Biochemist: The target is the UPF0225 protein YPDSF_0962 from Yersinia pestis: MSELCPCGSILNYHECCGPYILGTQVAAKPAILMRSRYCAYVEKNVDYLIATWHPDCHAQEWRESIIQGFTKTVWHGLTVIAETPGRHPDEAFVEFIARFTDADNAQITAMHERSRFLRIKEHWYYIDGIRPSLGRNDTCLCGSGKKHKKCCGR

The starting minibinder is: SEGLKAYQNYRLMKKTNDEEEALELFHLIEERFAFFGFKYALLFILKEAMKKFGSKEFEELYKKYN

Co-folded model of the target and the binder:
């Protein structure tokens, strides 16, 4: 039986992110690209990450830092919250929560990001993101039960 | 585009010899938090700044992210 995709879609990997990472399919929507980039982090696939970063970000300059990060991170899941259009058809946003543990810290951390994607000649690229504002006293999205300001919002 | 500001601010940060300006530019880069790869880009940038300025402020920032 094939393994479930790490991206949290509940589909088997080879029916979800696998084809995009292998390059046999092109992600038609930014959320599809974002899920595949999460799987690339899980699989330690730096080449896919750099290839899907917008060229103006010069991600190749950080290749070694990205690789070093692979060994320090244990991934616990991805939740895609929303995909919203931008100012024009070649711009879109994906809001998500990714959960991970750093090697130096046993506590699960939640990264909440609203990522921006740009399309060039039918290919979507990740370009940048922001952390949406979460109230300091809101319950943390990592699942700890702690307030955000005392957990992932330090 | 506002989305390209982080790399532009990094280029400016590399050029300046003013530590206070470099710290200000770093915080602007930090505001454009990217999907996980950006943390490791921040560590790379901080390591360069520690070598250039030798400041306790950049050393403390590096320890926060590392």
């Amino acid at each position: 039986m094939s393994e479930l995709c790490p991206c949290g879609s509940i589909l088997n990997y080879h029916e979800c992110c696998g084809p995009y990472i292998l390059g046999t399919q092109v992600a038609a929507k930014p959320a599809i690209l974002m899920r595949s980039r999460y799987c690339a982090y899980v699989e330690k696939n730096v080449d896919y990450l750099i290839a899907t970063w917008h060229p103006d970000c010069h991600a190749q300059e950080w290749r070694e830092s990205i690789i070093q990060g692979f060994t320090k991170t244990v991934w616990h899941g991805l939740t895609v919250i929303a995909e919203t259009p931008g100012r024009h058809p070649d711009e879109a946003f994906v809001e998500f929560i990714a959960r991970f543990t750093d090697a130096d810290n046993a506590q699960i951390t939640a990264m909440h990001e609203r990522s921006r994607f740009l399309r060039i000649k039918e290919h979507w690229y990740y370009i940048d993101g922001i952390r949406p504002s979460l109230g300091r006293n809101d319950t943390c999205l990592c699942g700890s039960g702690k307030k955000h300001k005392k957990c992932c919002g330090r | 585009s506002e989305g390209l500001k982080a790399y532009q601010n990094y280029r400016l940060m590399k050029k300046t010899n003013d530590e206070e300006e470099a710290l200000e530019l770093f915080h602007l880069i930090e505001e454009r938090f990217a999907f996980f790869g950006f943390k490791y880009a921040l560590l790379f940038i901080l390591k360069e700044a520690m070598k250039k300025f030798g400041s306790k402020e950049f050393e403390e920032l590096y320890k926060k992210y590392n």

Structural biologist: Every structure and every shift in binding here is predicted, with nothing measured.

Biochemist: Choose one label for the binder changes R32D/A41Q: beneficial, detrimental or neutral.

Structural biologist: Neutral, by prediction, so the start remains the running best. In the binder's second helix, Asp32 only grazes target Asp128 and Gly129, much as arginine does. In its third helix, Gln41 takes over alanine's contact with target Trp62. The binder shifts, trading some backbone hydrogen bonds for others.

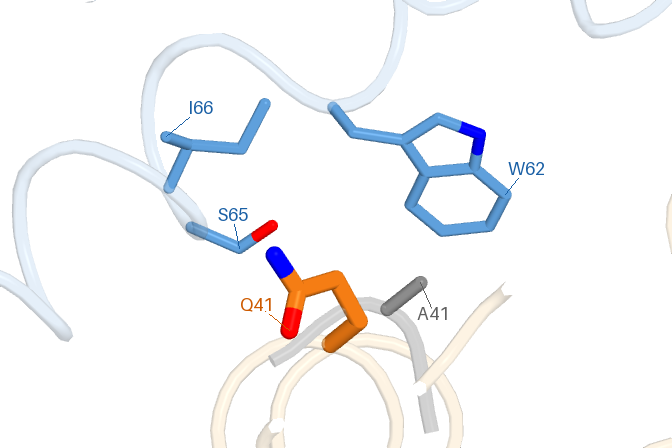
A41Q beside target Trp62, Ser65 and Ile66, with the old side chain gray, the new one orange and target residues blue. Each close-up shows one of several predicted models, with close polar atoms joined by dashes; the description keeps to bonds found in a majority of the models.

Biochemist: Would dropping F33L/F36A from the panel mean missing a better binder?

Structural biologist: No, it is predicted to bind about the same. Binder Phe33 has no consistent partner, while Phe36 lies against target Tyr41, Trp75, Ala98 and Met111. The variant cannot be placed reliably, so contacts don't explain why losing that ring is tolerated.

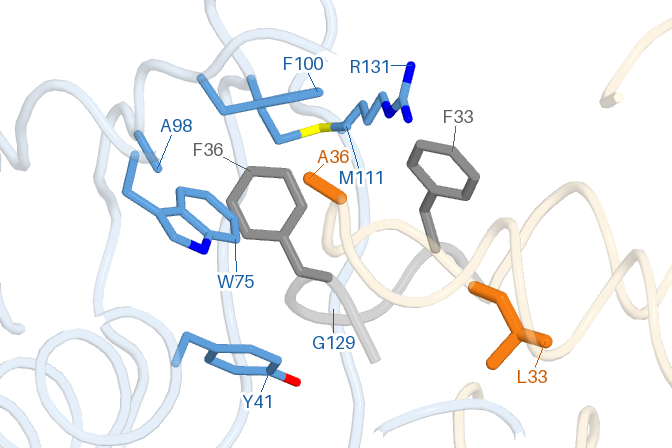
F33L/F36A with target Tyr41, Trp75, Ala98 and Met111.

Biochemist: What is the impact of F36W/A41L on binding strength?

Structural biologist: Predicted strength is essentially unaffected. Binder Trp36 reaches additional aromatics, target Tyr38, Phe96 and Phe100, and binder Leu41 touches target Ser65 as well as Trp62. Other contacts come and go, and the broader packing brings no net gain.

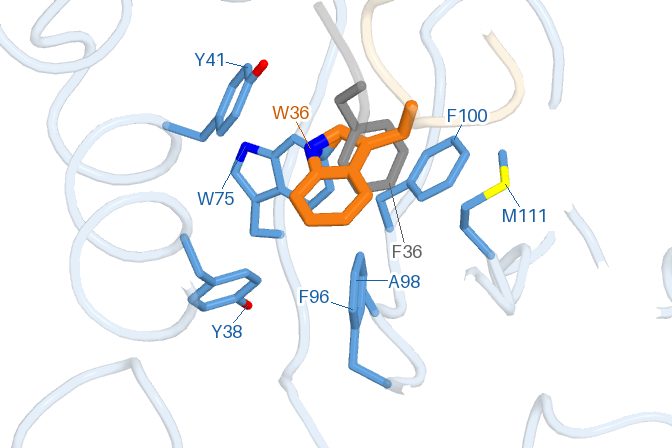
F36W among target Tyr38, Tyr41, Trp75, Phe96 and Phe100.

Biochemist: Does the K5I/A41I variant bind more tightly than the running best?

Structural biologist: Yes, far more tightly in the prediction, and it becomes the running best. Binder Ile41 meets target Trp62, as alanine does, and its branched hydrocarbon may cover the indole ring better. Binder position 5 has no persistent contact before or after, but this round cannot separate the two changes.

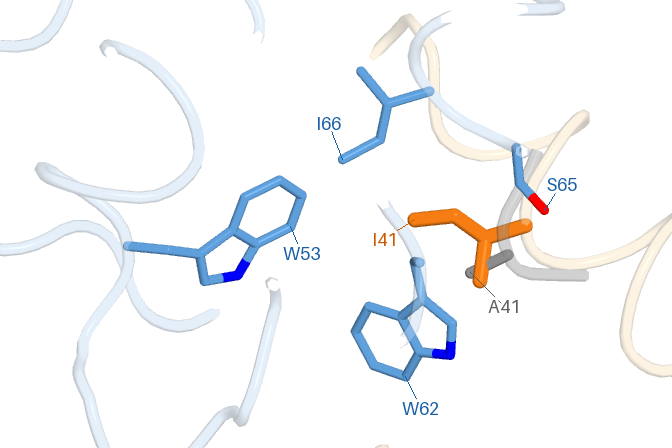
A41I with target Trp53, Trp62, Ser65 and Ile66.

Biochemist: Imagine the running best altered only by F36T/I41F. How would its affinity compare?

Structural biologist: Predicted affinity is far lower. The binder gives up Ile41 against target Trp62, and Phe36 against a patch including target Met34, Tyr41 and Trp75. No dependable binding arrangement emerges, and either change could be responsible.

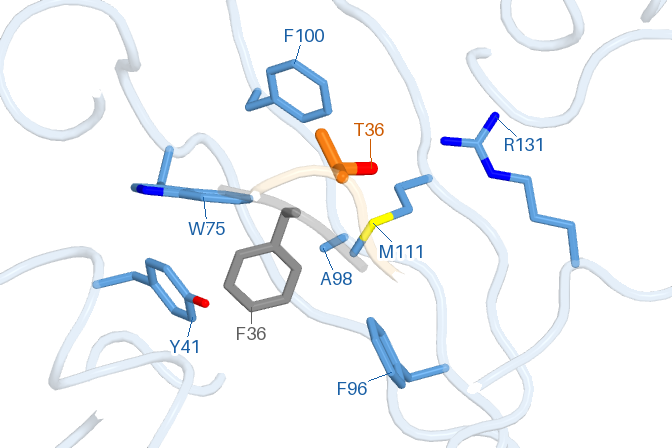
F36T with target Tyr41, Trp75, Phe96 and Ala98.

Biochemist: Is F33L/F36G beneficial, detrimental or neutral?

Structural biologist: Slightly beneficial, as computed, and both changes carry forward. Binder Leu33 keeps the contact phenylalanine now makes with target Trp62. Binder Gly36 abandons the ring's packing and merely brushes target Trp75, while binder Lys39 gains a salt bridge to target Asp104. Glycine's flexibility may help the loop settle, though its effect isn't isolated.

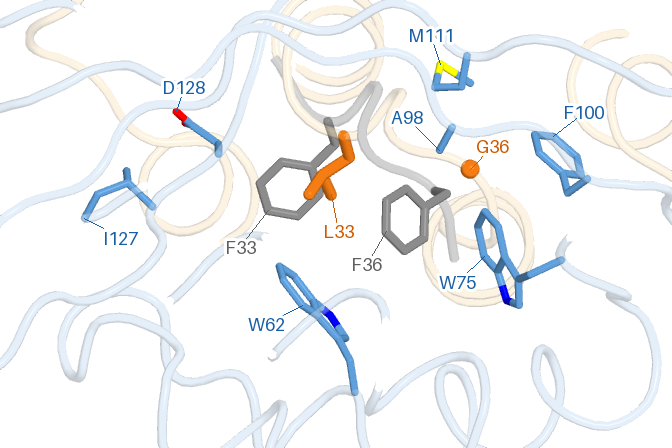
F33L/F36G with target Trp62, Trp75, Ala98 and Met111.

Biochemist: If I leave out G3N/R32K, do I miss a better binder?

Structural biologist: No, predicted binding declines sharply. In the running best, binder Arg32 forms a salt bridge with target Asp128 and a backbone hydrogen bond with target Gly129, while binder Gly3 has no regular partner. The variant's placement is uncertain, leaving the cause open.

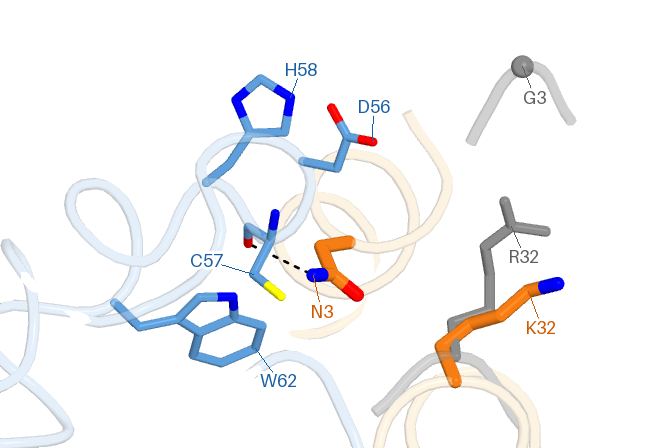
G3N/R32K, with the old binder laid onto the new pose, near target Asp56, Cys57, His58 and Trp62.

Biochemist: How does E31D/R32K affect binding strength?

Structural biologist: Computed strength decreases greatly. Binder Glu31 only skims target Gly129 and Ile130, whereas binder Arg32 holds target Asp128. Both replacements preserve charge, yet the variant has no trustworthy pose. Sharing R32K with the previous round makes lysine a suspect, but neither round tests it alone.

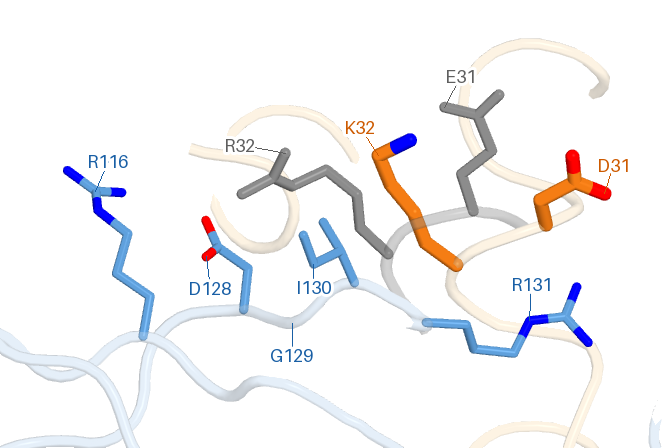
E31D/R32K with target Arg116, Asp128, Gly129 and Ile130.

Biochemist: Does K14H/Y40K bind more tightly than the running best?

Structural biologist: No, modelled binding is far weaker. Binder Lys14 pairs with target Glu61, and binder Tyr40 rests along target Gln68, Gly69 and Lys72 while hydrogen bonding to Asp102. Mostly neutral histidine could forfeit the salt bridge, and a new lysine could repel target Lys72. Without a reliable pose, both remain guesses.

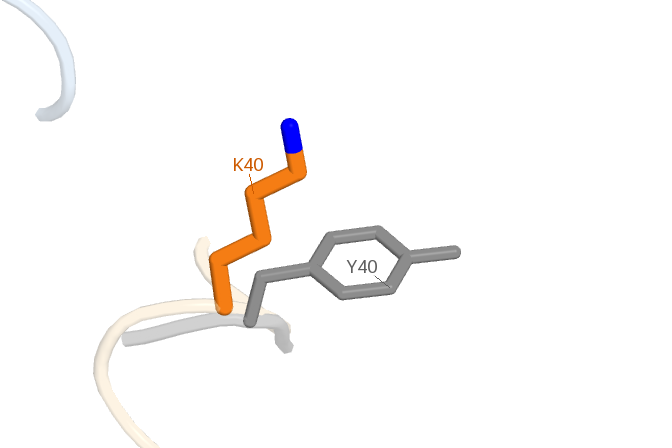
Y40K, with the old binder laid onto the new pose and no target residue near enough to draw.

Biochemist: Suppose the only difference is I5M/F35L. How would affinity compare?

Structural biologist: It is predicted to be lower. Binder Ile5 by now sits against target Asp56 and Cys57, whereas methionine meets target Ile127. Binder Leu35 keeps target Tyr41, Phe96 and a backbone hydrogen bond to Glu113, but swaps Met34 for Trp75. A ring may suit that aromatic patch better, although binder Glu2 also approaches the like-charged target Asp56.

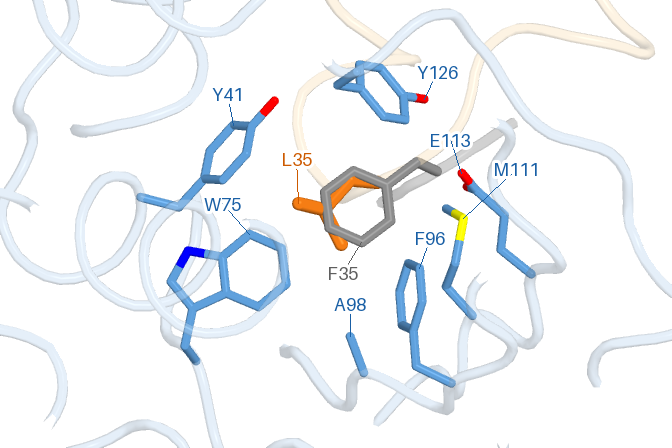
F35L with target Tyr41, Trp75, Phe96 and Glu113.

Biochemist: Which label fits F35I/F38Y: beneficial, detrimental or neutral?

Structural biologist: Neutral in the prediction, so neither is kept. The binder repositions, and its residue 35 leaves target Met34, Tyr41 and Phe96 for Met111, Glu113 and Arg131. Binder residue 38 moves from target Tyr41 to Trp53 and Tyr126, with hydrogen bonds to Glu113 and Tyr126. Gains and losses seem to cancel.

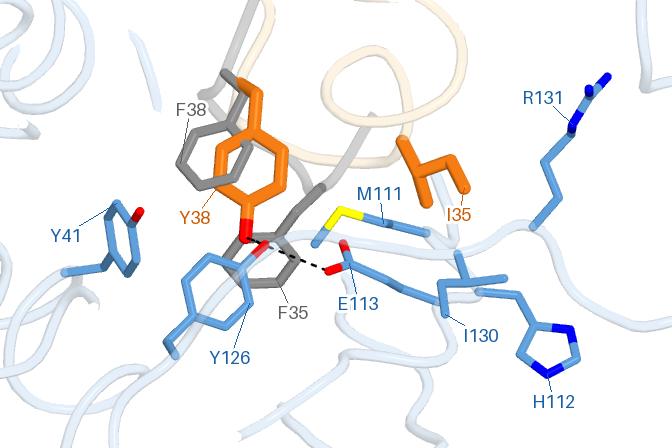
F35I/F38Y with target Tyr41, Met111, Glu113, Tyr126 and Arg131.

Biochemist: Would omitting L33Y/F38I cost me a better binder?

Structural biologist: No, expected binding is about the same. Binder Tyr33 hydrogen bonds to target Trp62 in place of leucine's packing. Binder Ile38 loses phenylalanine's contact with target Tyr41 and scarcely reaches Arg131. A new hydrogen bond from binder Tyr10 to target Glu61 may help compensate.

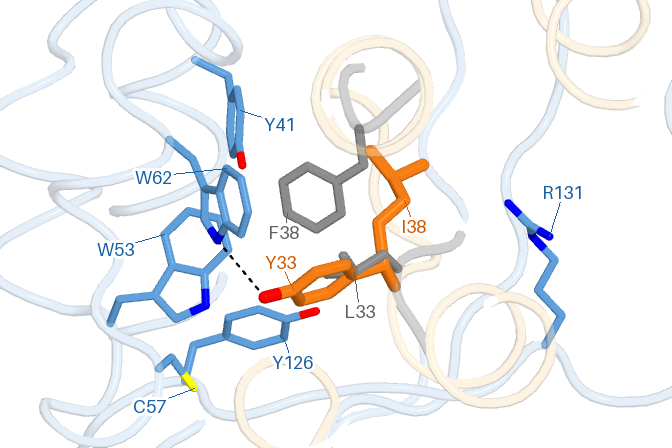
L33Y/F38I with target Tyr41, Trp53, Trp62 and Arg131.

Biochemist: Identify the impact of A6P on binding strength.

Structural biologist: Predicted strength increases, and this becomes the running best. At the start of the binder's first helix, alanine's backbone hydrogen bond to target Asp128 gives way to proline packing against that residue. Proline restricts the backbone and often suits a helix's first turn, so it may steady this segment. Here the gain belongs to a single change.

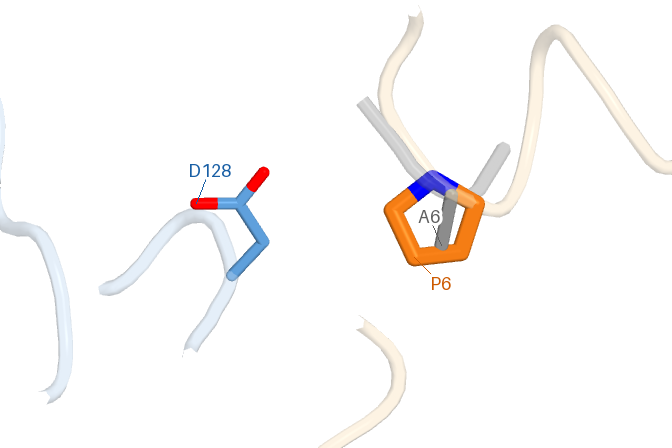
A6P beside target Asp128.

Biochemist: Is R32K/Y40F a tighter binder than the running best?

Structural biologist: No, it is predicted to be slightly weaker. Binder Lys32 still touches target Asp128 and bonds to the Gly129 backbone, but lacks the salt bridge. Binder Phe40 keeps most of tyrosine's packing but, having no hydroxyl, loses the hydrogen bond to target Asp102. The small penalty suggests R32K need not be severely damaging itself.

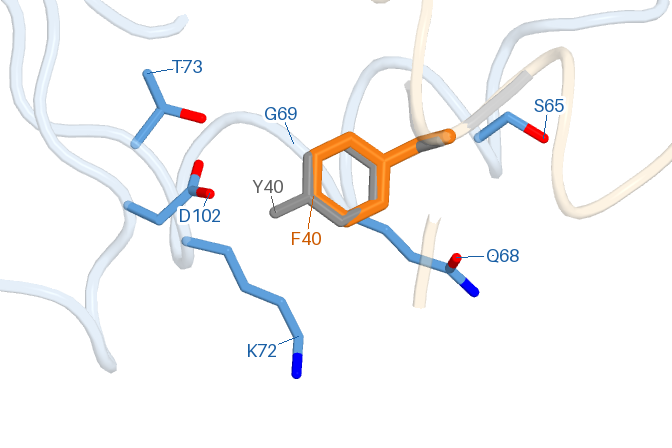
Y40F with target Ser65, Gln68, Gly69, Lys72 and Asp102.

Biochemist: Picture a version differing only by G37S. Where would its affinity stand?

Structural biologist: Computed affinity is comparable, so glycine stays. In the binder's loop, Ser37 rests against target Tyr41, which glycine hardly reaches. Other contacts rearrange, including loss of binder Tyr7's hydrogen bond to target Glu61, perhaps offsetting the added packing.

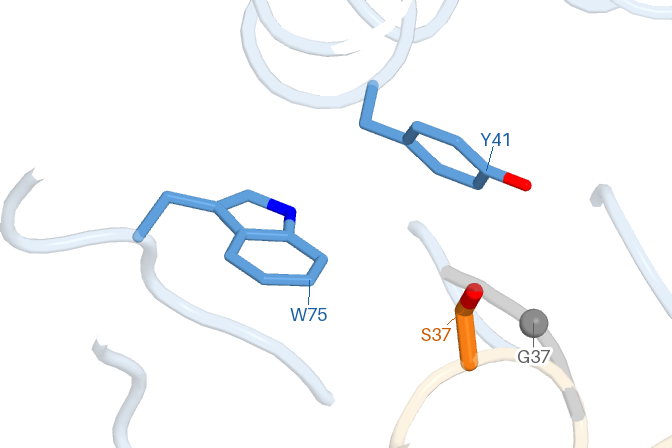
G37S beside target Tyr41 and Trp75.

Biochemist: Would you call E2K/G37P beneficial, detrimental or neutral?

Structural biologist: Detrimental, by prediction. Binder Lys2 loses glutamate's faint contact with target Arg87. Binder Pro37 lies against target Tyr41 and Gly69, but binder Phe35 loses touch with target Trp75. Proline may constrain this loop awkwardly, though the charge reversal could also contribute.

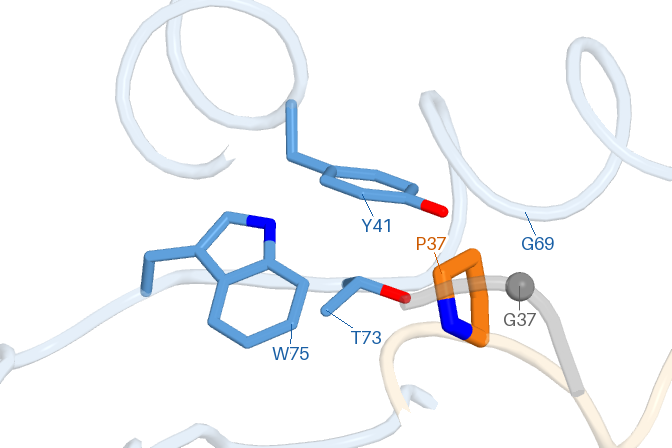
G37P with target Tyr41, Gly69, Thr73 and Trp75.

Biochemist: Would a panel without S1W/A34N be missing a better binder?

Structural biologist: No, predicted binding falls steeply. Binder Ser1 only grazes target Arg116, but tryptophan occupies the target's Met34, Trp75 and Phe96 patch, where binder Phe35 normally sits. Binder Asn34 loses alanine's packing against target Glu113 and Gly129, and binder Ile5 leaves target Asp56, Cys57 and Ile127. The shifted pose apparently sacrifices more than it gains.

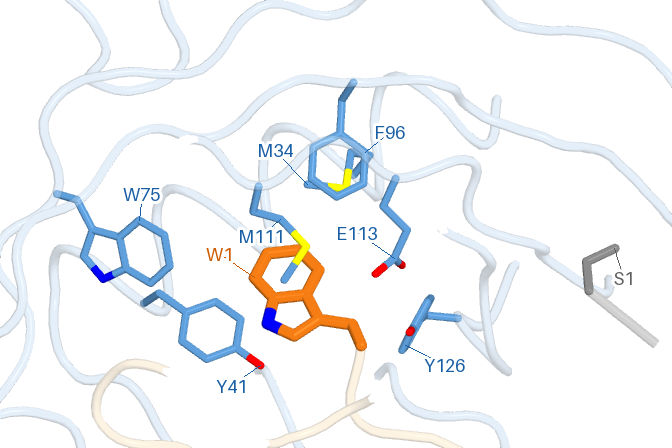
S1W, with the old binder laid onto the new pose, among target Met34, Trp75, Phe96, Met111 and Glu113.

Biochemist: Which design is best overall?

Structural biologist: The one carrying K5I/A6P/F33L/F36G/A41I. It is predicted to bind far better than the start, with moderate confidence in its interface: SEGLIPYQNYRLMKKTNDEEEALELFHLIEERLAFGGFKYILLFILKEAMKKFGSKEFEELYKKYN

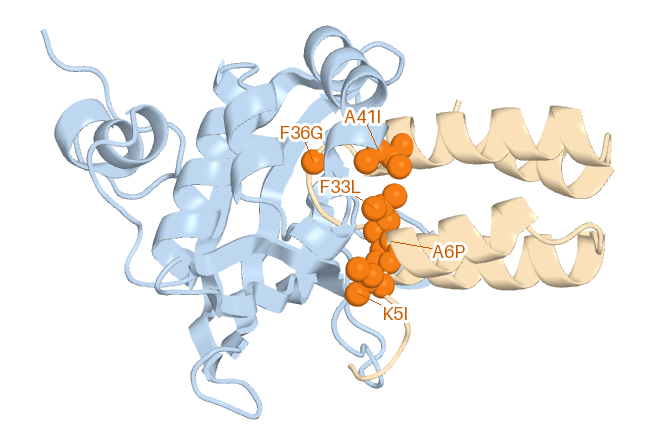
The final complex, with the target pale blue, the binder pale orange and side chains differing from the start as orange spheres.

Biochemist: What does this target want from a binder?

Structural biologist: The predictions favor hydrophobic cover for target Trp62, supplied by binder Ile41 alongside Tyr7, Tyr10, Phe44 and Ile45. Binder Phe35 fills the patch around target Met34, Tyr41, Trp75 and Phe96, flanked in its loop by small Ala34 and Gly36. Extra bulk at binder position 36 shows no advantage. Near the binder's N terminus, they favor nonpolar Ile5 against target Asp56, Cys57 and Ile127, and rigid Pro6 against target Asp128.

Around that packing, they favor partners for the target's acids: binder Arg32 for Asp128, binder Lys39 and Tyr40 for Asp102, and binder Tyr7 for Glu61. They disfavor binder variants with lysine at 32 or 40, leucine at 35, proline at 37, phenylalanine at 41 or tryptophan at 1, though each of those warnings comes from paired changes.